Interviewer: A phenylalanine on a loop, beside a stretch of largely hydrophobic helices, marks this site on a YdcF family protein from Actinomycetota.

The target's sequence is: MPVTILVPGYGGRFGVVERWRMGVASKTLSDHGGGRLVLSGHRGEAERLAALAPPHAEISIESSARSTFENIEKSLPLLAGTAQLVIATDRFHRRRAVRYLRELDPEMAARVVDPDYGWRTGWWMDSAGALYEALVRAQRALLGRQR

The starting minibinder, 71 residues long, is: MEELKRRIDSLIDQIAESKTLKEAFEIIEEALLAITEYLLRSGDERQTDDYLQGAALAYGVFLYENYVAPN

The two are predicted to dock like this:
């Protein structure tokens, strides 16, 4: 079944992260027998992702988004007609992106399916995810001291 | 406010560039405090969450560059 894969950029800051995300996207495309990529991010982010895409992949570029929320918001017009949507990023970021998508377009959010992470989930990415959870909790604790 | 945002971006880059776990966690703590100050001053919860994810990904990059990429 064909798939639309949204790949968010991240600030252009960490090339290994962009390569990892496109690796997830490429594997997911292959497992679904094809589809299209929507690549999102300002200041060359989407173009860098496009350079990493499989040859002859169908690509749409969203070149203005400056945040995860904007990756979703500004890509929505490019997602029209999608039967299955994959958001190719790590599990914690994906969960947040889906939350924003649900706020903006609940019907499209209902079409989201998991990426095929395959062997690409590594301990270093899992460790990043664990740290994110810890930072969220620590921030809440800091803010609670101001009650 | 632009100065605080630039400082947060710099701290996130410094996490990724760290050479030891001690250095990385010292900078992560500083980043957490700066990001929390940003939330209190701006009220921008979405950008705050993106900064927290950025710091976490920077730590992942630190781990990758120091423990995965080398043989």
């Amino acid at each position: 079944m064909p798939v639309t894969i949204l790949v968010p950029g991240y600030g252009g800051r960490f090339g290994v992260v962009e390569r990892w995300r496109m690796g997830v996207a490429s594997k997911t495309l292959s497992d679904h027998g094809g589809g299209r990529l929507v690549l999102s991010g300002h200041r060359g982010e989407a173009e860098r992702l496009a350079a990493l895409a499989p040859p002859h992949a169908e690509i749409s570029i969203e070149s203005s988004a400056r945040s995860t929320f904007e990756n979703i918001e500004k890509s929505l017009p490019l997602l029209a007609g999608t039967a299955q949507l994959v958001i190719a990023t790590d599990r914690f970021h994906r969960r947040r992106a889906v939350r924003y998508l649900r706020e903006l377009d609940p019907e499209m959010a209902a079409r989201v399916v998991d990426p095929d992470y395959g062997w690409r989930t590594g301990w270093w990415m899992d460790s990043a995810g664990a740290l994110y959870e810890a930072l969220v909790r620590a921030q809440r604790a800091l803010l609670g001291r101001q009650r | 406010m632009e100065e605080l945002k630039r400082r947060i971006d710099s701290l996130i880059d410094q996490i990724a560039e760290s050479k030891t776990l001690k250095e990385a966690f010292e900078i992560i703590e500083e980043a957490l405090l700066a990001i929390t100050e940003y939330l209190l001053r701006s009220g921008d919860e979405r950008q705050t969450d993106d900064y927290l994810q950025g710091a976490a990904l920077a730590y992942g990059v630190f781990l990758y560059e120091n423990y995965v990429a080398p043989n």

How do they meet?

Designer: The structures are predictions, and every verdict on binding comes from scoring their interfaces, with nothing measured. The binder's first helix meets that phenylalanine, target Phe14, and its neighbour Arg13. The second lies along the target from Leu131 to Gln146, and the third runs from target Tyr132 past Phe14 to Trp123 and Trp124.

Interviewer: What does Y64I, in the third helix, do?

Designer: Computed binding goes down. The tyrosine rests against target Val16 and Trp124, whereas isoleucine reaches only Trp124, and packing elsewhere on target Arg13 and Phe14 is reduced. The longer ring probably bridges the site better. The starting design remains the current lead.

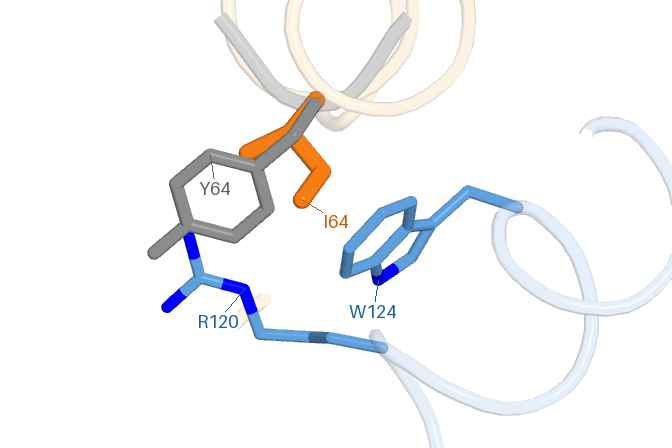
Y64I near target Arg120 and Trp124, with the old binder laid onto the new pose, the old side chain gray, the new orange and target residues blue. Only one of the repeated predictions is pictured each time, with dashes for its possible hydrogen bonds; the text counts only contacts that most of the models share.

Interviewer: And R46Y with L57D, in the same helix?

Designer: This mutant is superior by the score and becomes the current lead. Tyr46 grazes target Arg66, Ser67 and Glu70, where arginine has no steady partner. Asp57 keeps leucine's contacts with target Tyr10 and Val17, adds Phe14 and hydrogen-bonds to Tyr10. A polar group may suit that spot, though either change could be responsible.

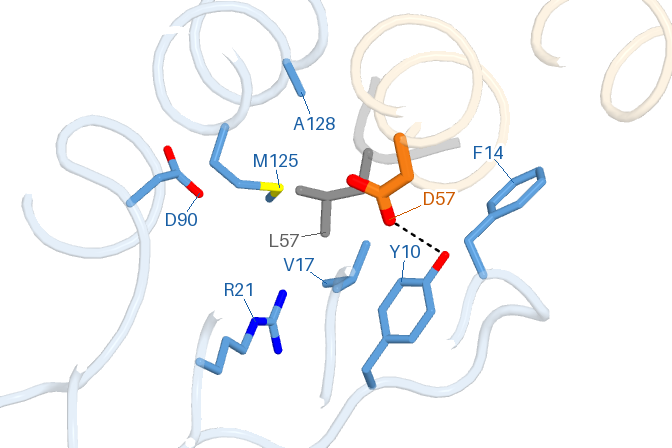
L57D among target Tyr10, Phe14, Val17 and Arg21.

Interviewer: What about A16Y, in the first helix, with Y46W?

Designer: The calculation strongly disfavors it. In the current lead, Ala16 sits against target Phe14 and Tyr46 skims the Arg66 region, but the mutant has no reliable placement. Either larger ring might be hard to accommodate.

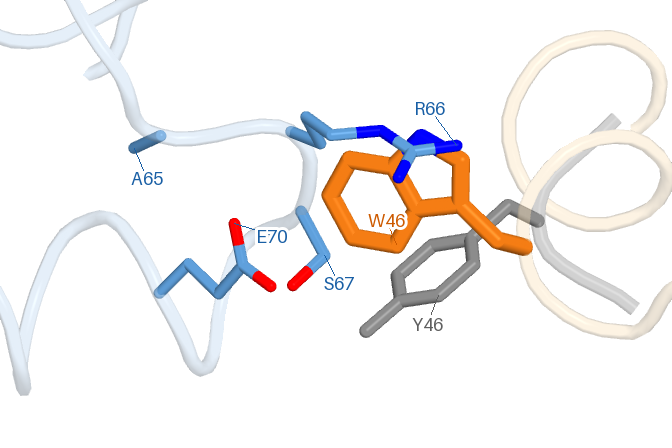
Y46W laid onto the earlier design's pose, near target Arg66, Ser67 and Glu70.

Interviewer: How do A56L and L63V fare in the third helix?

Designer: Computed binding drops sharply. Before, Ala56 meets target Leu131 and Tyr132, and Leu63 meets Trp123 and Trp124; afterwards, the arrangement is uncertain. Crowding at 56 and lost reach at 63 are both plausible.

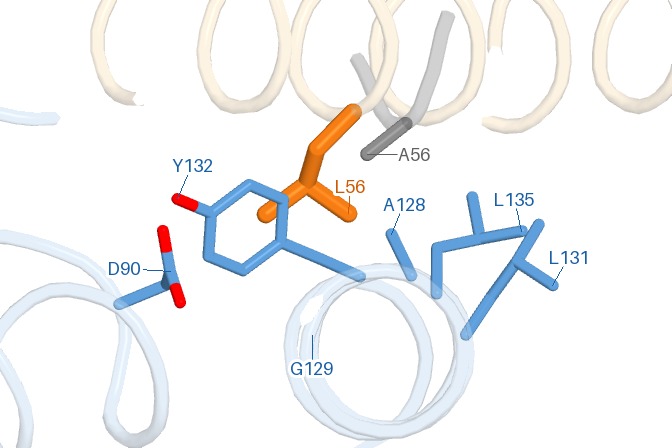
A56L beside target Ala128, Leu131 and Tyr132.

Interviewer: And G60Y, between those positions?

Designer: It is far inferior by the score. Glycine only brushes target Trp124 and Ala128, while tyrosine presses on both, plus Val16, Val17 and Met125. However, binder Ile12 loses target Phe14 and binder Ala56 loses Leu131, so the ring may wedge the surfaces apart despite its extra contacts.

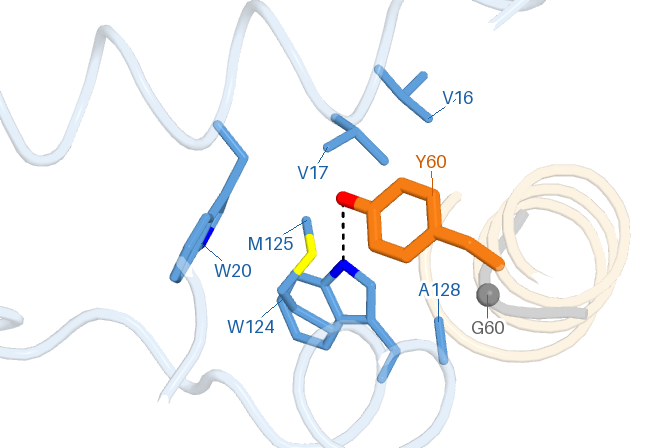
G60Y among target Val16, Val17, Trp124, Met125 and Ala128.

Interviewer: What happens with L32I, in the second helix?

Designer: Computed binding is about level, so leucine stays. Isoleucine keeps target Leu135 and Gln139 but lets go of Leu142, suggesting that this particular contact is dispensable.

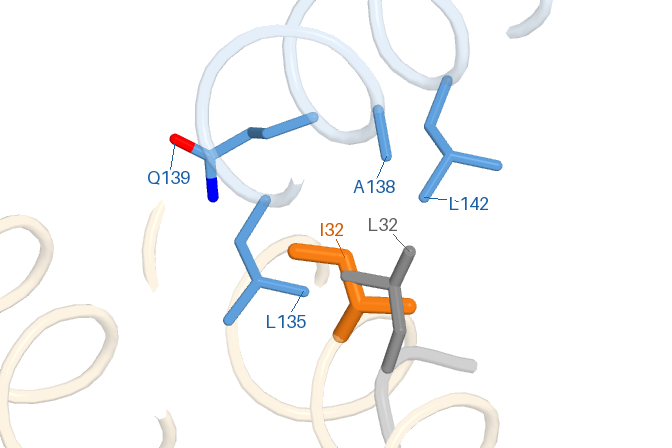
L32I beside target Leu135, Gln139 and Leu142.

Interviewer: Take I28V in the second helix and A58T in the third.

Designer: That pair is heavily disfavored by the calculation. Position 28 trades target Leu131 for Leu135, and 58 trades packing against target Phe14 for a hydrogen bond to Tyr10. The binder shifts, its Asp9 and Asp13 losing their salt bridges to target Arg13 and its Ile12 leaving Phe14. Neither change can be blamed alone.

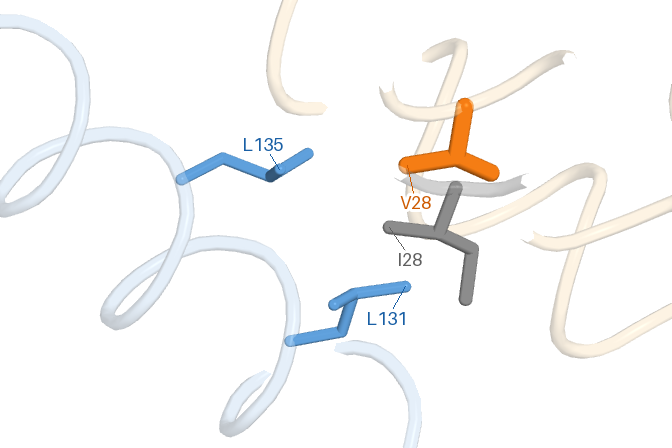
I28V with target Leu131 and Leu135.

Interviewer: And A58D by itself?

Designer: Computed binding falls steeply, and the binder has no dependable position. Alanine's methyl group lies against target Phe14, where a larger, charged side chain probably fits poorly and would have to shed water.

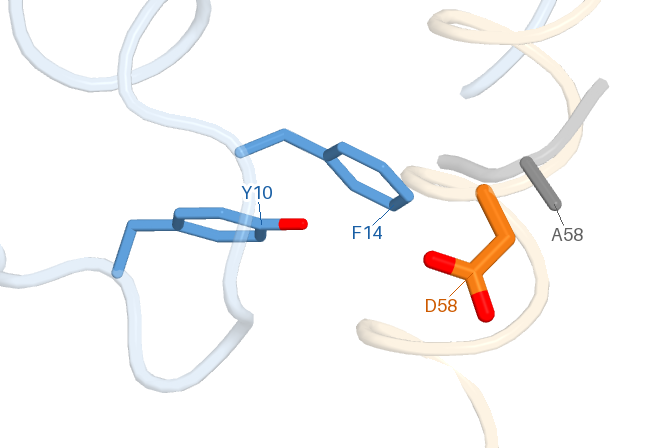
A58D near target Tyr10 and Phe14.

Interviewer: What does A56G do?

Designer: Computed binding goes up, making this the current lead. Alanine leans on target Leu131 and Tyr132; glycine only skims them and Ala128. Binder Asp57 gains a salt bridge to target Arg21 and binder Val61 reaches Val16, though binder Thr36 and Val68 lose Leu142 and Trp124 respectively. Removing the methyl may let the helix settle closer.

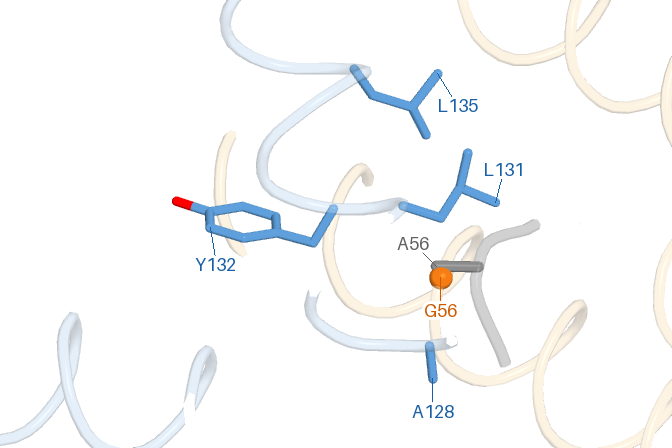
A56G facing target Ala128, Leu131, Tyr132 and Leu135.

Interviewer: How about A16G with Y46I?

Designer: The calculation favors this mutant, and both changes carry forward. Gly16 gives up target Phe14. Tyr46, by now against target Phe69 and Tyr100, yields to an isoleucine against Arg66. Binder Asp49 leaves target Arg96, hydrogen-bonds to Tyr10 and packs against Tyr132; binder Thr36 regains Leu142, while binder Asp50 loses Ser67 and Thr68. The gain may come from this rearrangement, with neither change isolated.

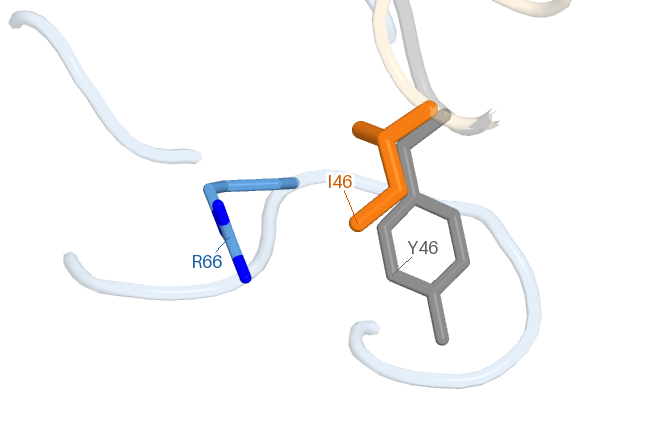
Y46I beside target Arg66, with the old binder laid onto the new pose.

Interviewer: What if I28V comes with A58R?

Designer: By the score, it is greatly inferior. The original residues touch target Leu131 and Phe14 respectively, and the mutant cannot be placed with confidence. A long, charged arginine beside Phe14 is suspect, given A58D, but the valine may contribute.

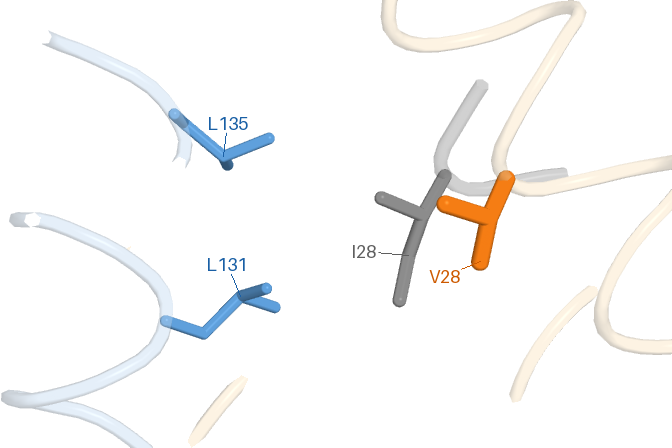
I28V laid onto the earlier design's pose, near target Leu131 and Leu135.

Interviewer: And I46Q with G56A?

Designer: Computed binding goes far down. Gln46 hydrogen-bonds to the backbone of target Arg66 in place of isoleucine's packing, and Ala56 again presses on Leu131 and Tyr132. Binder Asp49, Asp50 and Gln53 lose polar links to target Tyr10, Arg13 and Arg96, despite gains elsewhere. This fits the earlier preference for Gly56, without clearing the glutamine.

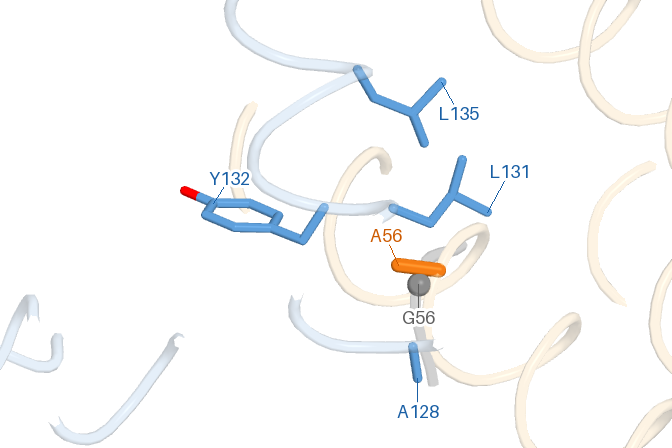
G56A facing target Ala128, Leu131, Tyr132 and Leu135.

Interviewer: What comes of L32K?

Designer: It is strongly disfavored by the calculation. Lysine retains target Leu135 and Leu142 but loses Gln139, and binder Asp49 and Asp50 lose their bonds to Tyr10 and Arg13. Since isoleucine is tolerated here, the likely trouble is a charge among the target's leucines.

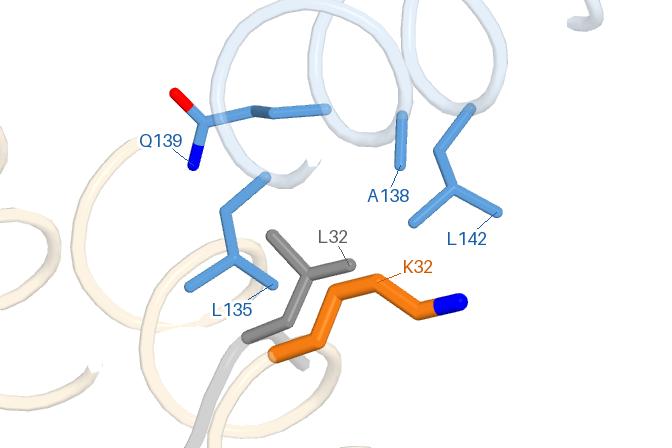
L32K beside target Leu135, Gln139 and Leu142.

Interviewer: And D50R with V68A, both in the third helix?

Designer: This mutant is much inferior by the score. Asp50's salt bridge to target Arg13 gives way to hydrogen bonds from arginine to target His42 and the Arg66 backbone. Ala68 keeps target Trp123 but loses Trp124. Charge repulsion, thinner hydrophobic cover or both could be at work.

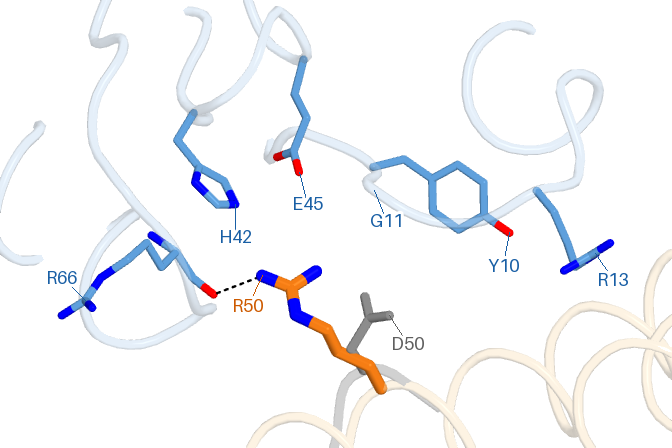
D50R near target Arg13, His42 and Arg66.

Interviewer: What about I12E, in the first helix, with G60Y?

Designer: Computed binding plunges, leaving no trustworthy pose. Ile12 normally covers target Arg13 and Phe14, and Gly60 lies lightly by Trp124 and Ala128. G60Y is already costly alone, so the glutamate's share is unknown.

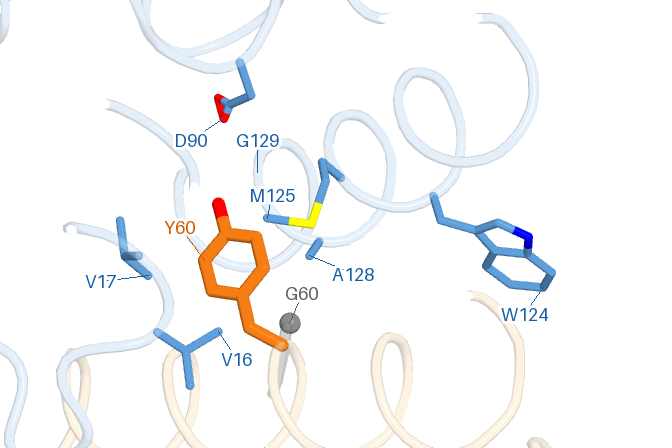
G60Y among target Val16, Val17, Trp124 and Ala128.

Interviewer: And I35H, in the second helix?

Designer: The calculation disfavors it by a wide margin, with no convincing placement. Ile35 hardly reaches target Gln139, so its contacts don't explain the result.

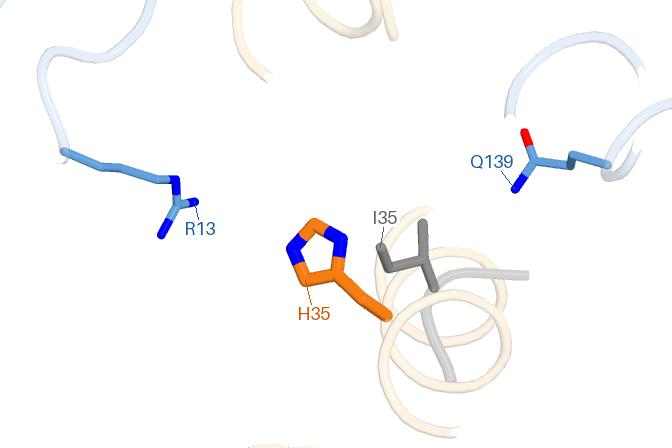
I35H laid onto the earlier design's pose, near target Arg13 and Gln139.

Interviewer: How does D50E fare?

Designer: It roughly ties by the score, and aspartate stays. Glutamate exchanges the salt bridge with target Arg13 for a hydrogen bond to His42, so that bridge appears replaceable.

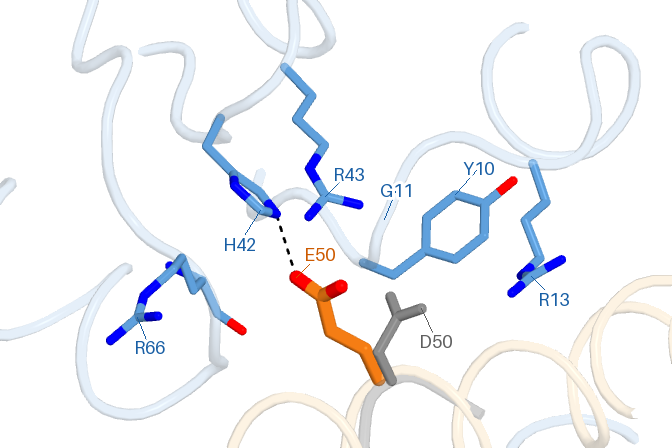
D50E near target Arg13, His42 and Arg66.

Interviewer: Take L40M in the second helix and D49T in the third.

Designer: There is a large fall in computed binding. Methionine keeps target Leu143 but loses Gln146. Threonine still lies against target Tyr132, without aspartate's hydrogen bonds to it and Tyr10. Those bonds plausibly matter, though the two effects cannot be separated.

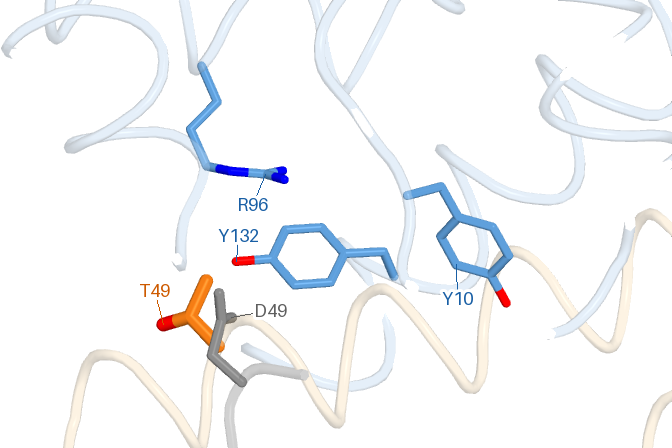
D49T among target Tyr10, Arg96 and Tyr132.

Interviewer: What does V61A do in the third helix?

Designer: It is far inferior by the score. Valine spans target Phe14 and Val16, while alanine reaches only Phe14. Binder Ile12, Ile46 and Asp49 also lose target Arg13, Arg66 and Tyr10 respectively, suggesting that the branched side chain helps seat the whole binder.

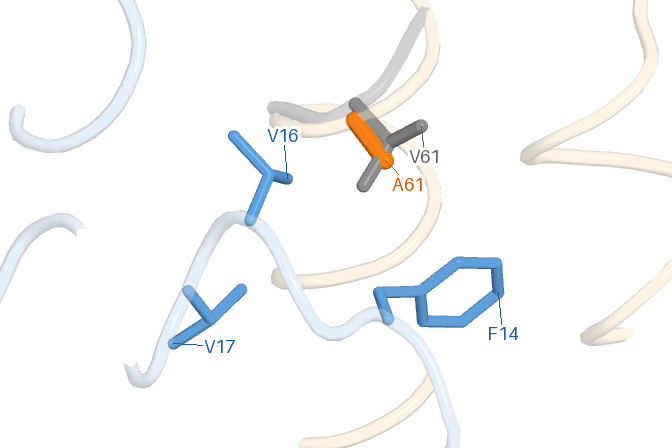
V61A beside target Phe14, Val16 and Val17.

Interviewer: Which design is best overall?

Designer: The one carrying A16G, R46I, A56G and L57D, which is far superior to the start by the score and has a confidently predicted interface.

Its sequence is: MEELKRRIDSLIDQIGESKTLKEAFEIIEEALLAITEYLLRSGDEIQTDDYLQGAGDAYGVFLYENYVAPN

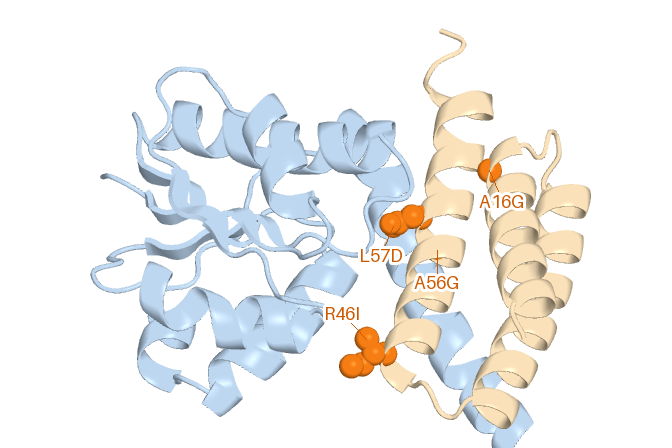
The whole final complex, with the target pale blue, the binder pale orange and side chains that differ from the start as orange spheres.

Interviewer: So what does this target want from a binder?

Designer: The predictions favor a close-fitting third helix, with glycine at 56 and 60, alanine at 58 against target Phe14, and enough bulk at Val61 and Tyr64 to reach target Val16. Binder Leu63, Tyr67 and Val68 help cover the target's tryptophans, and Ile12 covers its Arg13 and Phe14. On the second helix, Ile28, Leu40 and leucine or isoleucine at 32 meet the target's leucines.

The favored polar pairings are binder Asp57 with target Arg21, Asp49 with target Tyr10 and Tyr132, and Asp9 with target Arg13; either acid serves at 50. Gly16, Ile46 and Asp57 come from paired changes, so their individual worth is uncertain. The predictions argue against bulk at 56, 58 or 60, lysine at 32, histidine at 35, and trimming 61 or 64.